# Fitting a nanobody to a strand and helix of SUMO

On one face of the small ubiquitin-related modifier (SUMO), the edge of a beta sheet runs beside a helix, with hydrophobic side chains between them and charged ones around the rim. This is the surface our nanobody covers. All structures and outcomes here are computed rather than measured, so the predicted effects on binding may be mistaken.

Target sequence: MGDEKKSNETEHINLKVLGQDNAVVQFKIKKHTPLRKLMGAYCERAGLSMQVVRFRFDGTPINETDTPTSLGMEEGDTIEVYQQQTGGYC

Starting nanobody: QVQLQESGGGLVQAGGSLRLSCAASGRHSSSDQRAWFRQTPGKEREFVAAINFKDDIELYADSVKGRLTISRGNAKNTVSLQMNVLKPDDTAVYYCAATASPSRFYYSYWGQGTQVTVSS

Folding the sequences together gives this model.
Amino acid sequence: MGDEKKSNETEHINLKVLGQDNAVVQFKIKKHTPLRKLMGAYCERAGLSMQVVRFRFDGTPINETDTPTSLGMEEGDTIEVYQQQTGGYC
Amino acid sequence: QVQLQESGGGLVQAGGSLRLSCAASGRHSSSDQRAWFRQTPGKEREFVAAINFKDDIELYADSVKGRLTISRGNAKNTVSLQMNVLKPDDTAVYYCAATASPSRFYYSYWGQGTQVTVSS
């Protein structure tokens, strides 16, 4: 069966970003968008500086140039966010 | 200075739809990110959705995913919030917000708000 699906165009992926407070933000981005852009958008929404947060996928730090495609992410995958200054201060 | 004008609010029956609009004008009106927040009496403002114009990245609160859709509007520097399958819990004042500049990580500009009322 050689059915070909039209999946290679401007495909989007839905990802979850899970904060330490267990809050989830749903993201819709293109599969080739550098994850630096997602991280920036998350920080803008949350009022956080990129300098004080870390992003991990599958336990591994996300590099600025990584993309959903380059990390092999699938629909509904979760990115975890950690703040370096999580000592109970806000 | 960025000036934000919301429109499209009103009264709608549960299960109905509304489309909110927010136009931005003034200095820095082309900032990269716009957002919608909402607030009910006695509660803090709640994030609803945001869009980054440069990268077409959309963000949604988990509670509204699949029902509310943020998108670019037809006019320059305009965003829309399409609200489908509305529930009484969606009743709130909806605010449009914008960041002051790329180097800031918070929303400095807010519209006056538009009331959305969903009757059961």
């Amino acid at each position: 069966m050689g059915d070909e699906k039209k999946s290679n165009e401007t495909e989007h992926i839905n990802l979850k970003v899970l904060g330490q407070d267990n809050a989830v933000v749903q993201f819709k981005i293109k599969k080739h968008t550098p994850l630096r852009k997602l991280m920036g958008a998350y920080c803008e929404r949350a009022g956080l500086s990129m300098q004080v947060v870390r992003f991990r996928f599958d336990g591994t730090p996300i590099n600025e140039t990584d993309t959903p495609t380059s990390l092999g992410m699938e629909e509904g995958d979760t990115i975890e966010v950690y703040q370096q200054q999580t000592g109970g201060y806000c | 200075q960025v000036q934000l004008q919301e429109s499209g609010g009103g009264l709608v029956q549960a299960g109905g739809s509304l489309r909110l609009s927010c136009a931005a004008s003034g200095r820095h009106s082309s900032s990269d990110q716009r957002a919608w927040f909402r607030q009910t009496p006695g509660k803090e403002r709640e994030f609803v959705a945001a869009i980054n114009f440069k990268d077409d990245i959309e963000l949604y609160a988990d509670s509204v995913k699949g029902r509310l859709t943020i998108s670019r509007g037809n006019a320059k520097n305009t965003v829309s919030l399409q609200m489908n399958v509305l529930k009484p819990d969606d009743t709130a004042v909806y605010y449009c917000a914008a960041t002051a500049s790329p180097s800031r990580f918070y929303y400095s500009y807010w519209g006056q708000g538009t009331q959305v009322t969903v009757s059961s």

Numbering runs sequentially along each chain, not by an antibody scheme. In the starting model, the binder's CDR2 loop and adjoining framework lie along the target strand from Val24 to Lys30, while CDR3 reaches the helix near target Glu44. Every edit is made in the binder, and each variant is compared with the reference, the best design so far.

1. Q: Claim: the D55S variant is a better predicted binder than the reference. Agree or disagree? A: Disagree; it's about equal. In CDR2, the binder's Asp55 rests against target Lys37 and forms a salt bridge with it. Serine gives up the charge pairing but still touches the lysine, suggesting that the bridge adds little. Asp55 stays.

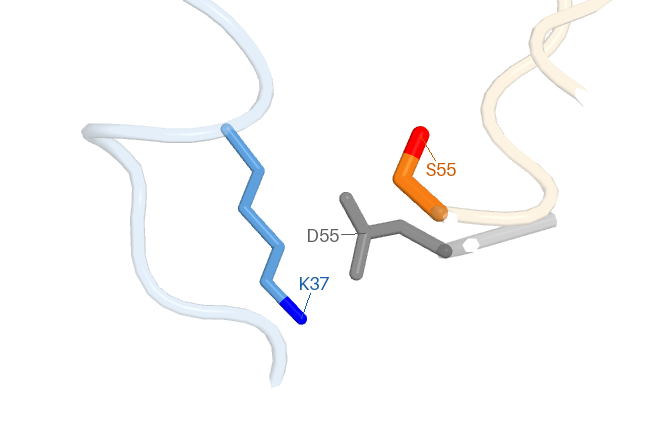
D55S beside target Lys37, with the old side chain in gray, the new one in orange and target residues in blue. Dashes in these pictures mark polar contacts in a single prediction; only those that persist from model to model count as bonds in the text.

2. Q: How does Q33R affect the computed favourability of binding? A: It drops sharply. The binder's Gln33, in CDR1, lies against target Glu44. Arginine might seem a natural partner for glutamate, but the variant has no reliable docked arrangement. The longer side chain may not fit, or may sit too near the positive charge of target Arg45.

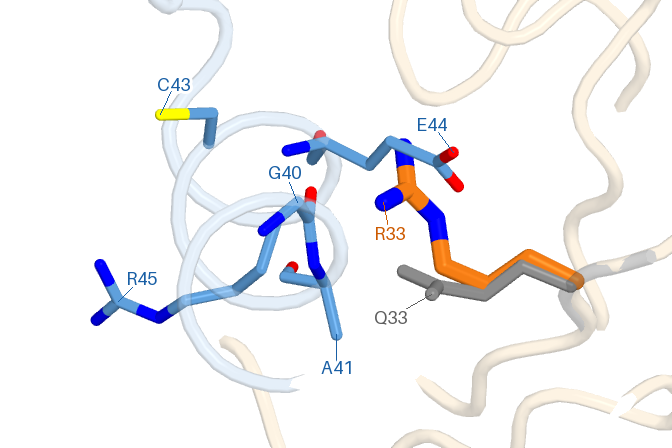
Q33R laid onto the earlier pose, near target Ala41, Glu44 and Arg45.

3. Q: Could you tell me whether L59F with Y107F tends to improve or spoil predicted binding? A: It spoils it badly. The binder's Leu59, in CDR2, sits between strand and helix against target Val25, Phe27 and Ala41, while its Tyr107, in CDR3, grazes target Glu44 and Arg45. The variant cannot be placed with confidence. Crowding at 59 is plausible, but the lost hydroxyl at 107 could also matter.

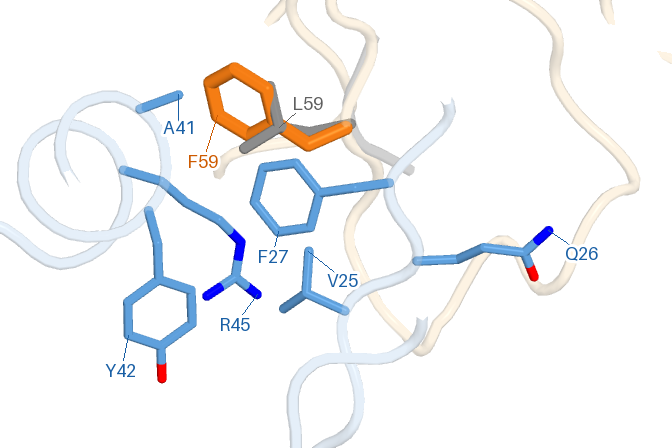
L59F among target Val25, Phe27, Ala41 and Arg45.

4. Q: The I57G and L59H variant is predicted to beat the reference. Agree or disagree? A: Disagree; it does far worse. The binder's Ile57 nestles against target Phe27, Ile29 and Lys37, next to the patch Leu59 covers. Glycine removes one hydrophobic side chain and histidine replaces the other with a polar ring. No dependable pose emerges, and either edit could be responsible.

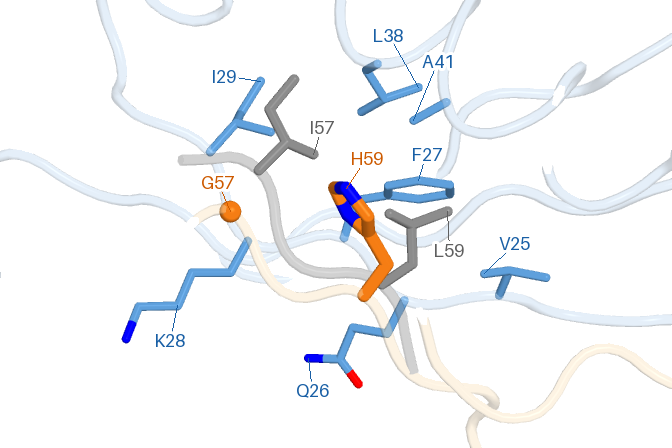
I57G and L59H beside target Val25, Phe27, Ile29 and Ala41.

5. Q: What do Q33I and R104L together do to the computed favourability of binding? A: It falls steeply. In the reference, the binder's Gln33 leans on target Glu44, and Arg104 in CDR3 just brushes it. Both become hydrophobic, and the docking turns uncertain. Glu44 may be left short of polar company, though the two edits cannot be separated here.

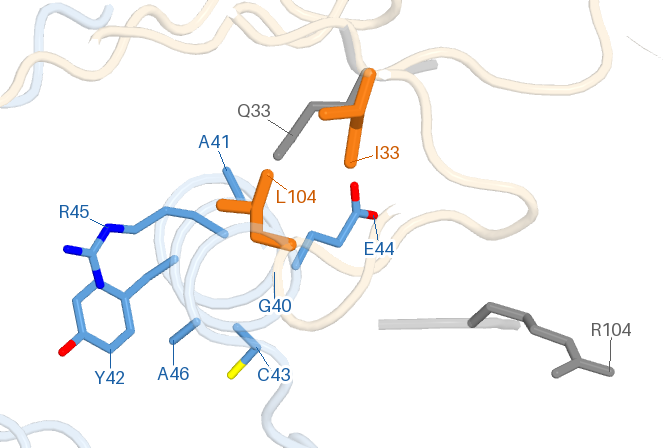
Q33I and R104L laid onto the earlier pose, near target Ala41, Glu44 and Arg45.

6. Q: Does pairing D55N with D56F help or harm predicted binding? A: It harms it greatly. These CDR2 aspartates form salt bridges with target Lys37 and Lys30 respectively. The edits remove both charges and add a bulky ring, leaving no trustworthy pose. Since serine is tolerated at 55, suspicion leans toward 56, but neither edit is tested alone.

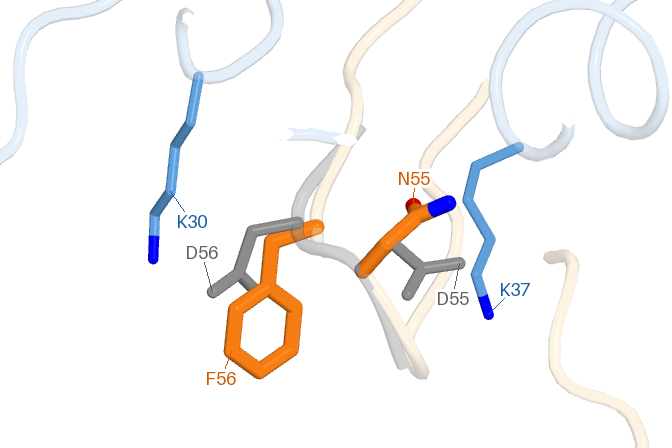
D55N and D56F laid onto the earlier pose, with target Lys30 and Lys37.

7. Q: Claim: Y107L makes a better predicted binder. Agree or disagree? A: Disagree; it is much worse. The binder's Tyr107 only skims target Glu44 and Arg45, yet with leucine the model finds no convincing placement. Such light contact doesn't explain so large a loss. Perhaps the tyrosine helps shape CDR3.

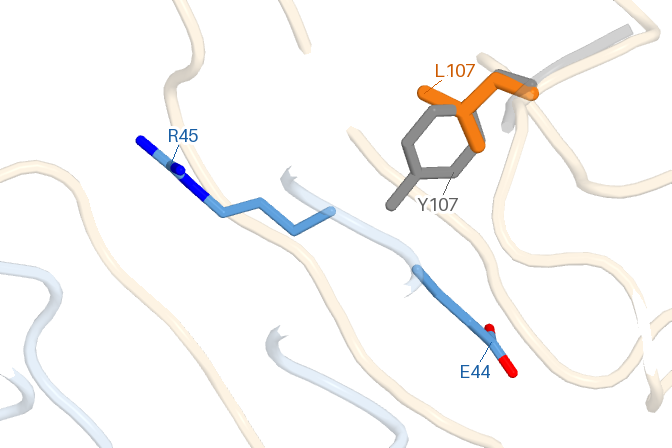
Y107L laid onto the earlier pose, near target Glu44 and Arg45.

8. Q: How is the computed favourability of binding affected by F105L? A: It goes down. The binder's Phe105, in CDR3, spreads over the end of the target helix and the stretch beyond, touching Cys43, Glu44 and Gly47 through Met50. Leucine is smaller and may cover this area less well, though its pose is too uncertain to tell. The starting design remains the reference.

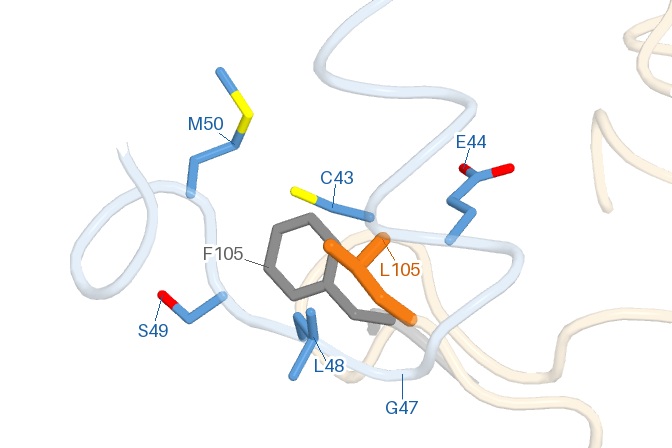
F105L near target Cys43, Glu44 and Gly47 through Met50.

9. Q: I'd like to know whether R104L with F105R improves or spoils predicted binding. A: It improves it. The binder's Leu104 loses arginine's faint touch on target Glu44 and finds no lasting partner. Its Arg105 trades phenylalanine's broad contact for a glancing one with target Gly40 and Glu44. These sparse contacts don't explain the gain, although shifting the positive charge along the loop may suit Glu44. Both edits enter the reference, with the credit unassigned.

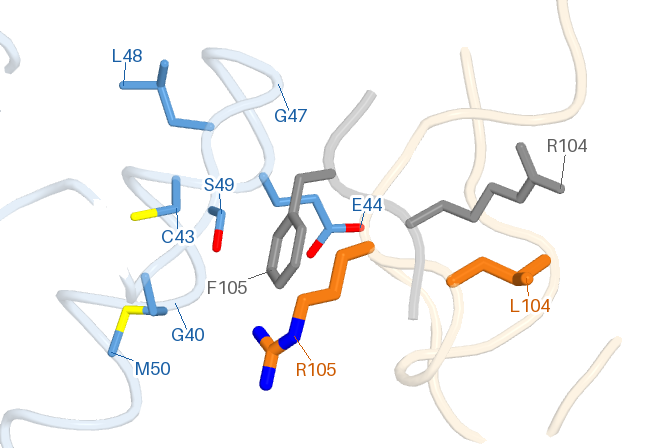
R104L and F105R near target Gly40, Glu44 and Gly47 through Met50.

10. Q: The R105I variant is expected to bind better than the new reference. Agree or disagree? A: Disagree; it is far worse. Isoleucine replaces the binder arginine that brushes target Gly40 and Glu44, and the pose becomes unreliable. Charge cannot be the whole story, since phenylalanine does better than leucine here. The site may prefer a long or flat side chain to a compact aliphatic one.

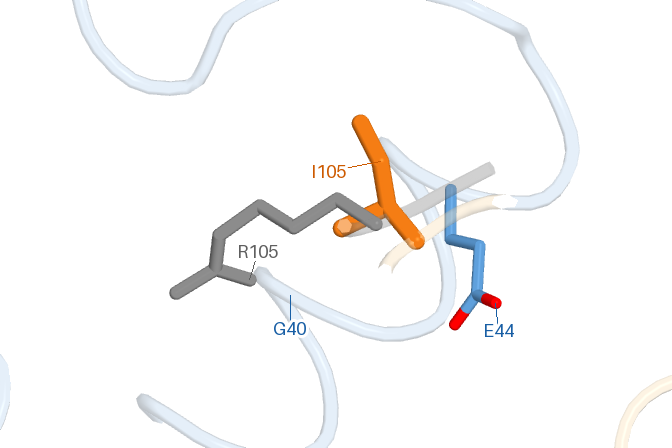
R105I near target Gly40 and Glu44.

11. Q: Which way does L59Y move the computed favourability of binding? A: Down, and by a lot. The binder's Leu59 now touches target Arg45 as well as Val25, Phe27 and Ala41. Tyrosine brings a larger ring and a hydroxyl into this mostly hydrophobic groove, and no firm pose results. Probably the space is too tight.

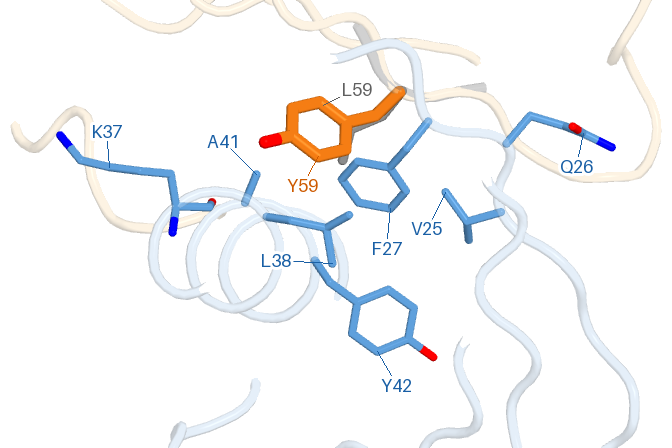
L59Y laid onto the earlier pose, among target Val25, Phe27, Ala41 and Tyr42.

12. Q: Could you say whether T99N tends to improve or spoil predicted binding? A: It spoils it severely. The binder's Thr99, early in CDR3, sits against target Glu44. Asparagine is also small and polar, but lacks threonine's methyl group and branched shape, and the docking is left in doubt. That shape may support the contact or the loop itself.

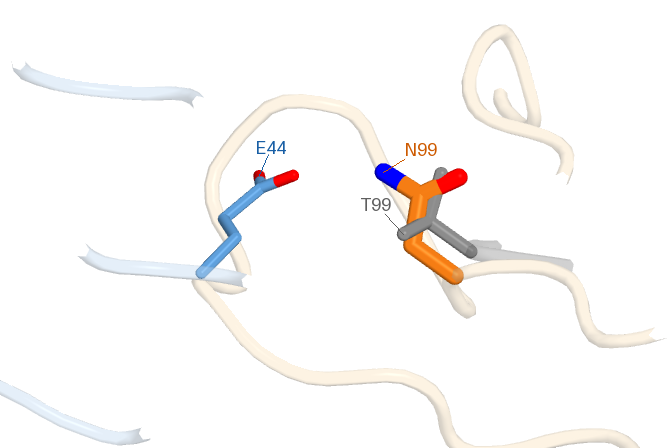
T99N beside target Glu44.

13. Q: Claim: L59A gives a better predicted binder than the reference. Agree or disagree? A: Disagree; it fares far worse. Alanine is too short to reproduce leucine's reach to target Val25, Phe27, Ala41 and Arg45, and the variant has no clear placement. Taken with the tyrosine result, this suggests a groove that needs filling but has little spare room.

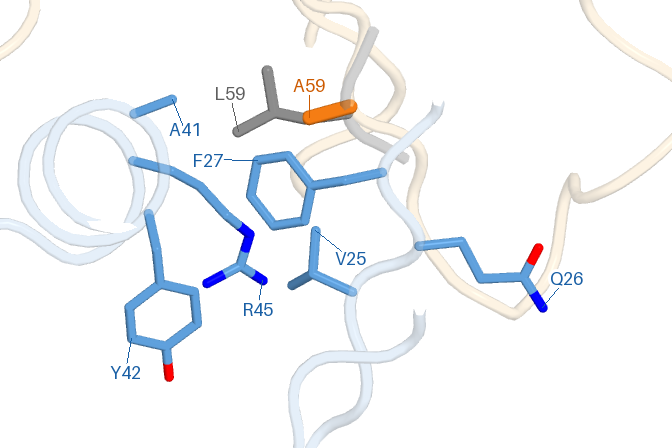
L59A among target Val25, Phe27, Ala41 and Arg45.

14. Q: How does the computed favourability of binding respond to Y106N? A: It plunges. The binder's Tyr106, in CDR3, lies against target Gly47, just past the helix. Glycine has no side chain, so a ring can settle close to its backbone. Asparagine probably cannot supply the same broad surface, and the model settles on no credible pose.

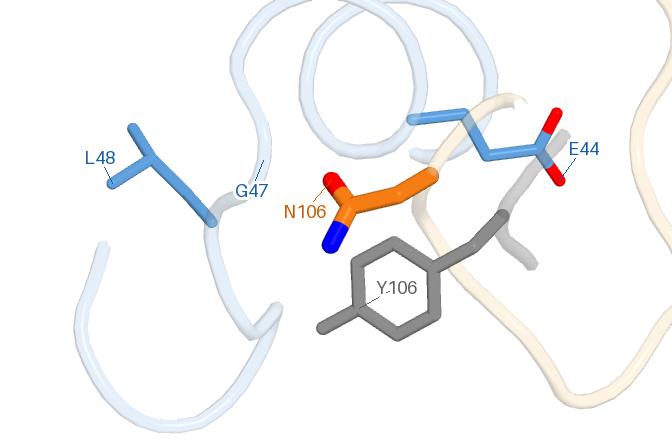
Y106N near target Glu44, Gly47 and Leu48.

15. Q: Is Y107R expected to improve binding or spoil it? A: To spoil it, heavily. In this reference the binder's Tyr107 rests on target Arg45, and with arginine the placement is uncertain. Like charges could repel, but neutral leucine also does poorly here, so the loss of tyrosine is the simpler common explanation.

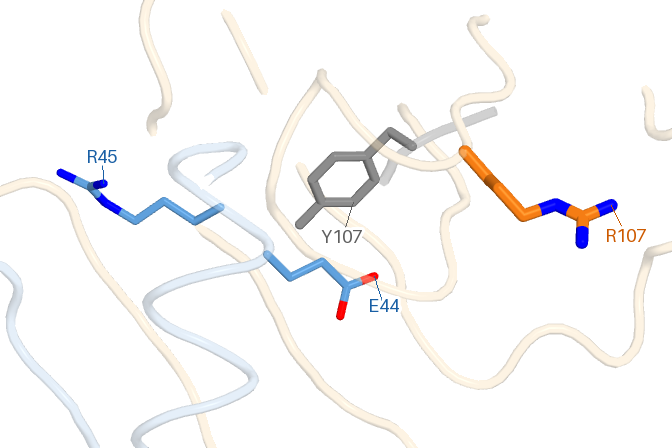
Y107R laid onto the earlier pose, near target Glu44 and Arg45.

16. Q: The N52I variant is a better predicted binder than the reference. Agree or disagree? A: Agree, it does better. The binder's Asn52, in CDR2, has no consistent target contact, whereas isoleucine reaches target Ala41, plausibly extending the hydrophobic cover of the helix. Meanwhile the binder's Gln33 switches from leaning on target Glu44 to hydrogen bonding with it, and its Thr99 loses that contact. N52I joins the reference.

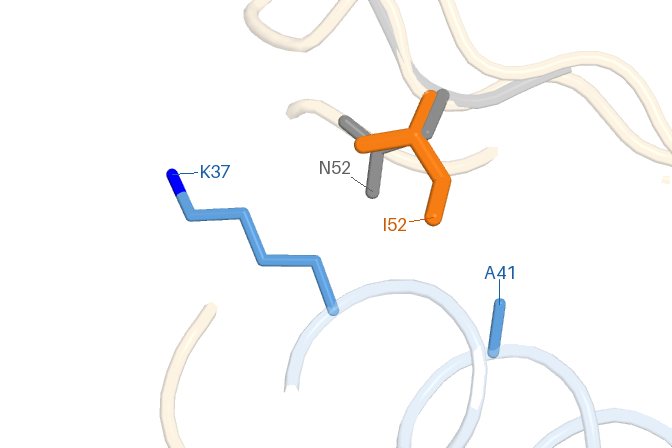
N52I beside target Lys37 and Ala41.

17. Q: How do L59P and R105T together affect the computed favourability of binding? A: It goes down a long way. Of leucine's target partners, Pro59 keeps only Phe27. Thr105 meets target Arg45 in place of arginine's light contacts around Glu44 and Met50. The binder also loses hydrogen bonds from Gln33 to target Glu44 and from Asp62 to the target Val24 backbone, plus Lys65's contact with target Gln26. Proline may distort the strand pairing, but either edit could contribute.

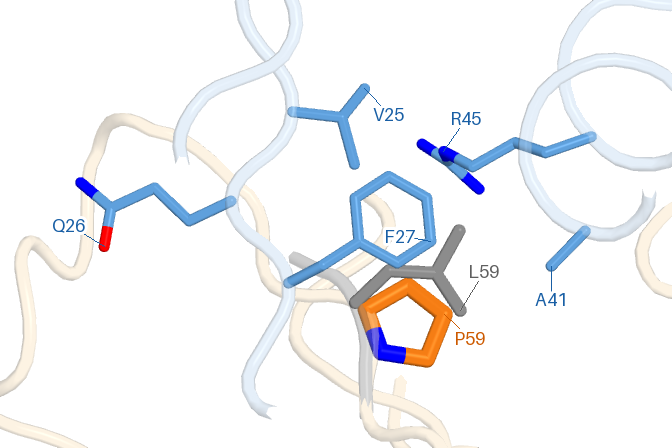
L59P among target Val25, Phe27, Ala41 and Arg45.

18. Q: Would you let me know whether P102H improves or spoils predicted binding? A: It improves it. In CDR3, Pro102 has no regular target partner, and histidine only grazes target Glu44. The larger change is at the binder's Leu104, which now presses on target Ala41 and Glu44 and makes a backbone hydrogen bond to target Arg45. Removing proline may let the loop settle onto the helix. Although the Gln33 and Asp62 bonds to target Glu44 and the Val24 backbone are lost, P102H is kept.

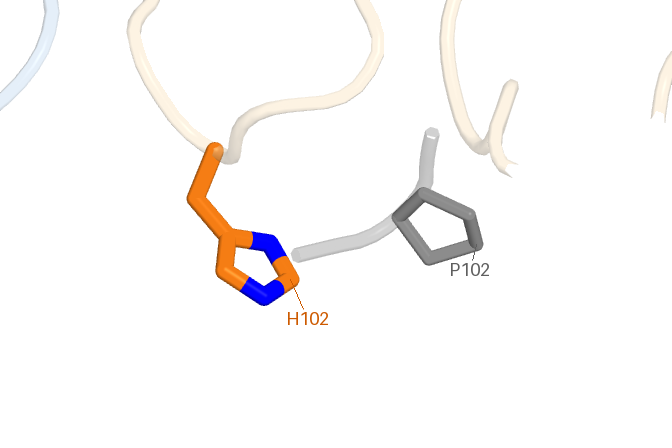
P102H with the old binder laid onto the new pose, and no target residue close enough to draw.

The best design carries N52I, P102H, R104L and F105R. It is predicted to bind far better than the start, with a confidently modelled interface.

Final nanobody: QVQLQESGGGLVQAGGSLRLSCAASGRHSSSDQRAWFRQTPGKEREFVAAIIFKDDIELYADSVKGRLTISRGNAKNTVSLQMNVLKPDDTAVYYCAATASHSLRYYSYWGQGTQVTVSS

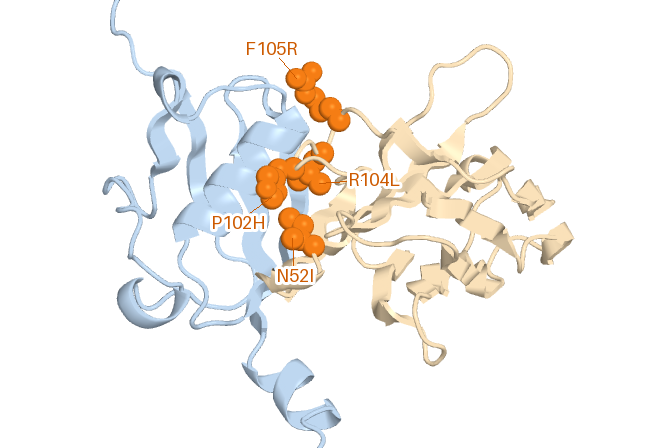
The final complex, with the target in pale blue, the binder in pale orange and the changed side chains as orange spheres.

So what does this target want? The predictions favor a binder that pairs with its exposed strand and fills the groove beside it. The binder's Glu58 and Tyr60 make backbone hydrogen bonds to target Lys28 and Gln26, while its Ile57 and Leu59 cover the hydrophobic patch around target Phe27. Position 59 appears to need leucine's size, with both alanine and tyrosine strongly disfavored. Isoleucine is preferred to asparagine at 52, although its contact with target Ala41 is not evident in the final model.

At the rim, the binder's Asp55 pairs with target Lys37, though serine does about as well. Its Asp56 touches target Lys30 and hydrogen bonds to target His12, and its Asp62 bonds to target Gln26. On the helix, target Arg45 is the hub, met by the binder's Phe47, Leu59, Leu104 and Arg105.

The predictions also favor histidine over proline at 102, and keeping the binder's Gln33, Thr99, Tyr106 and Tyr107, even though none is a prominent contact in the final model. They argue against compact aliphatic side chains at 105, and against adding arginine at 33 or 107 merely because target Glu44 is nearby.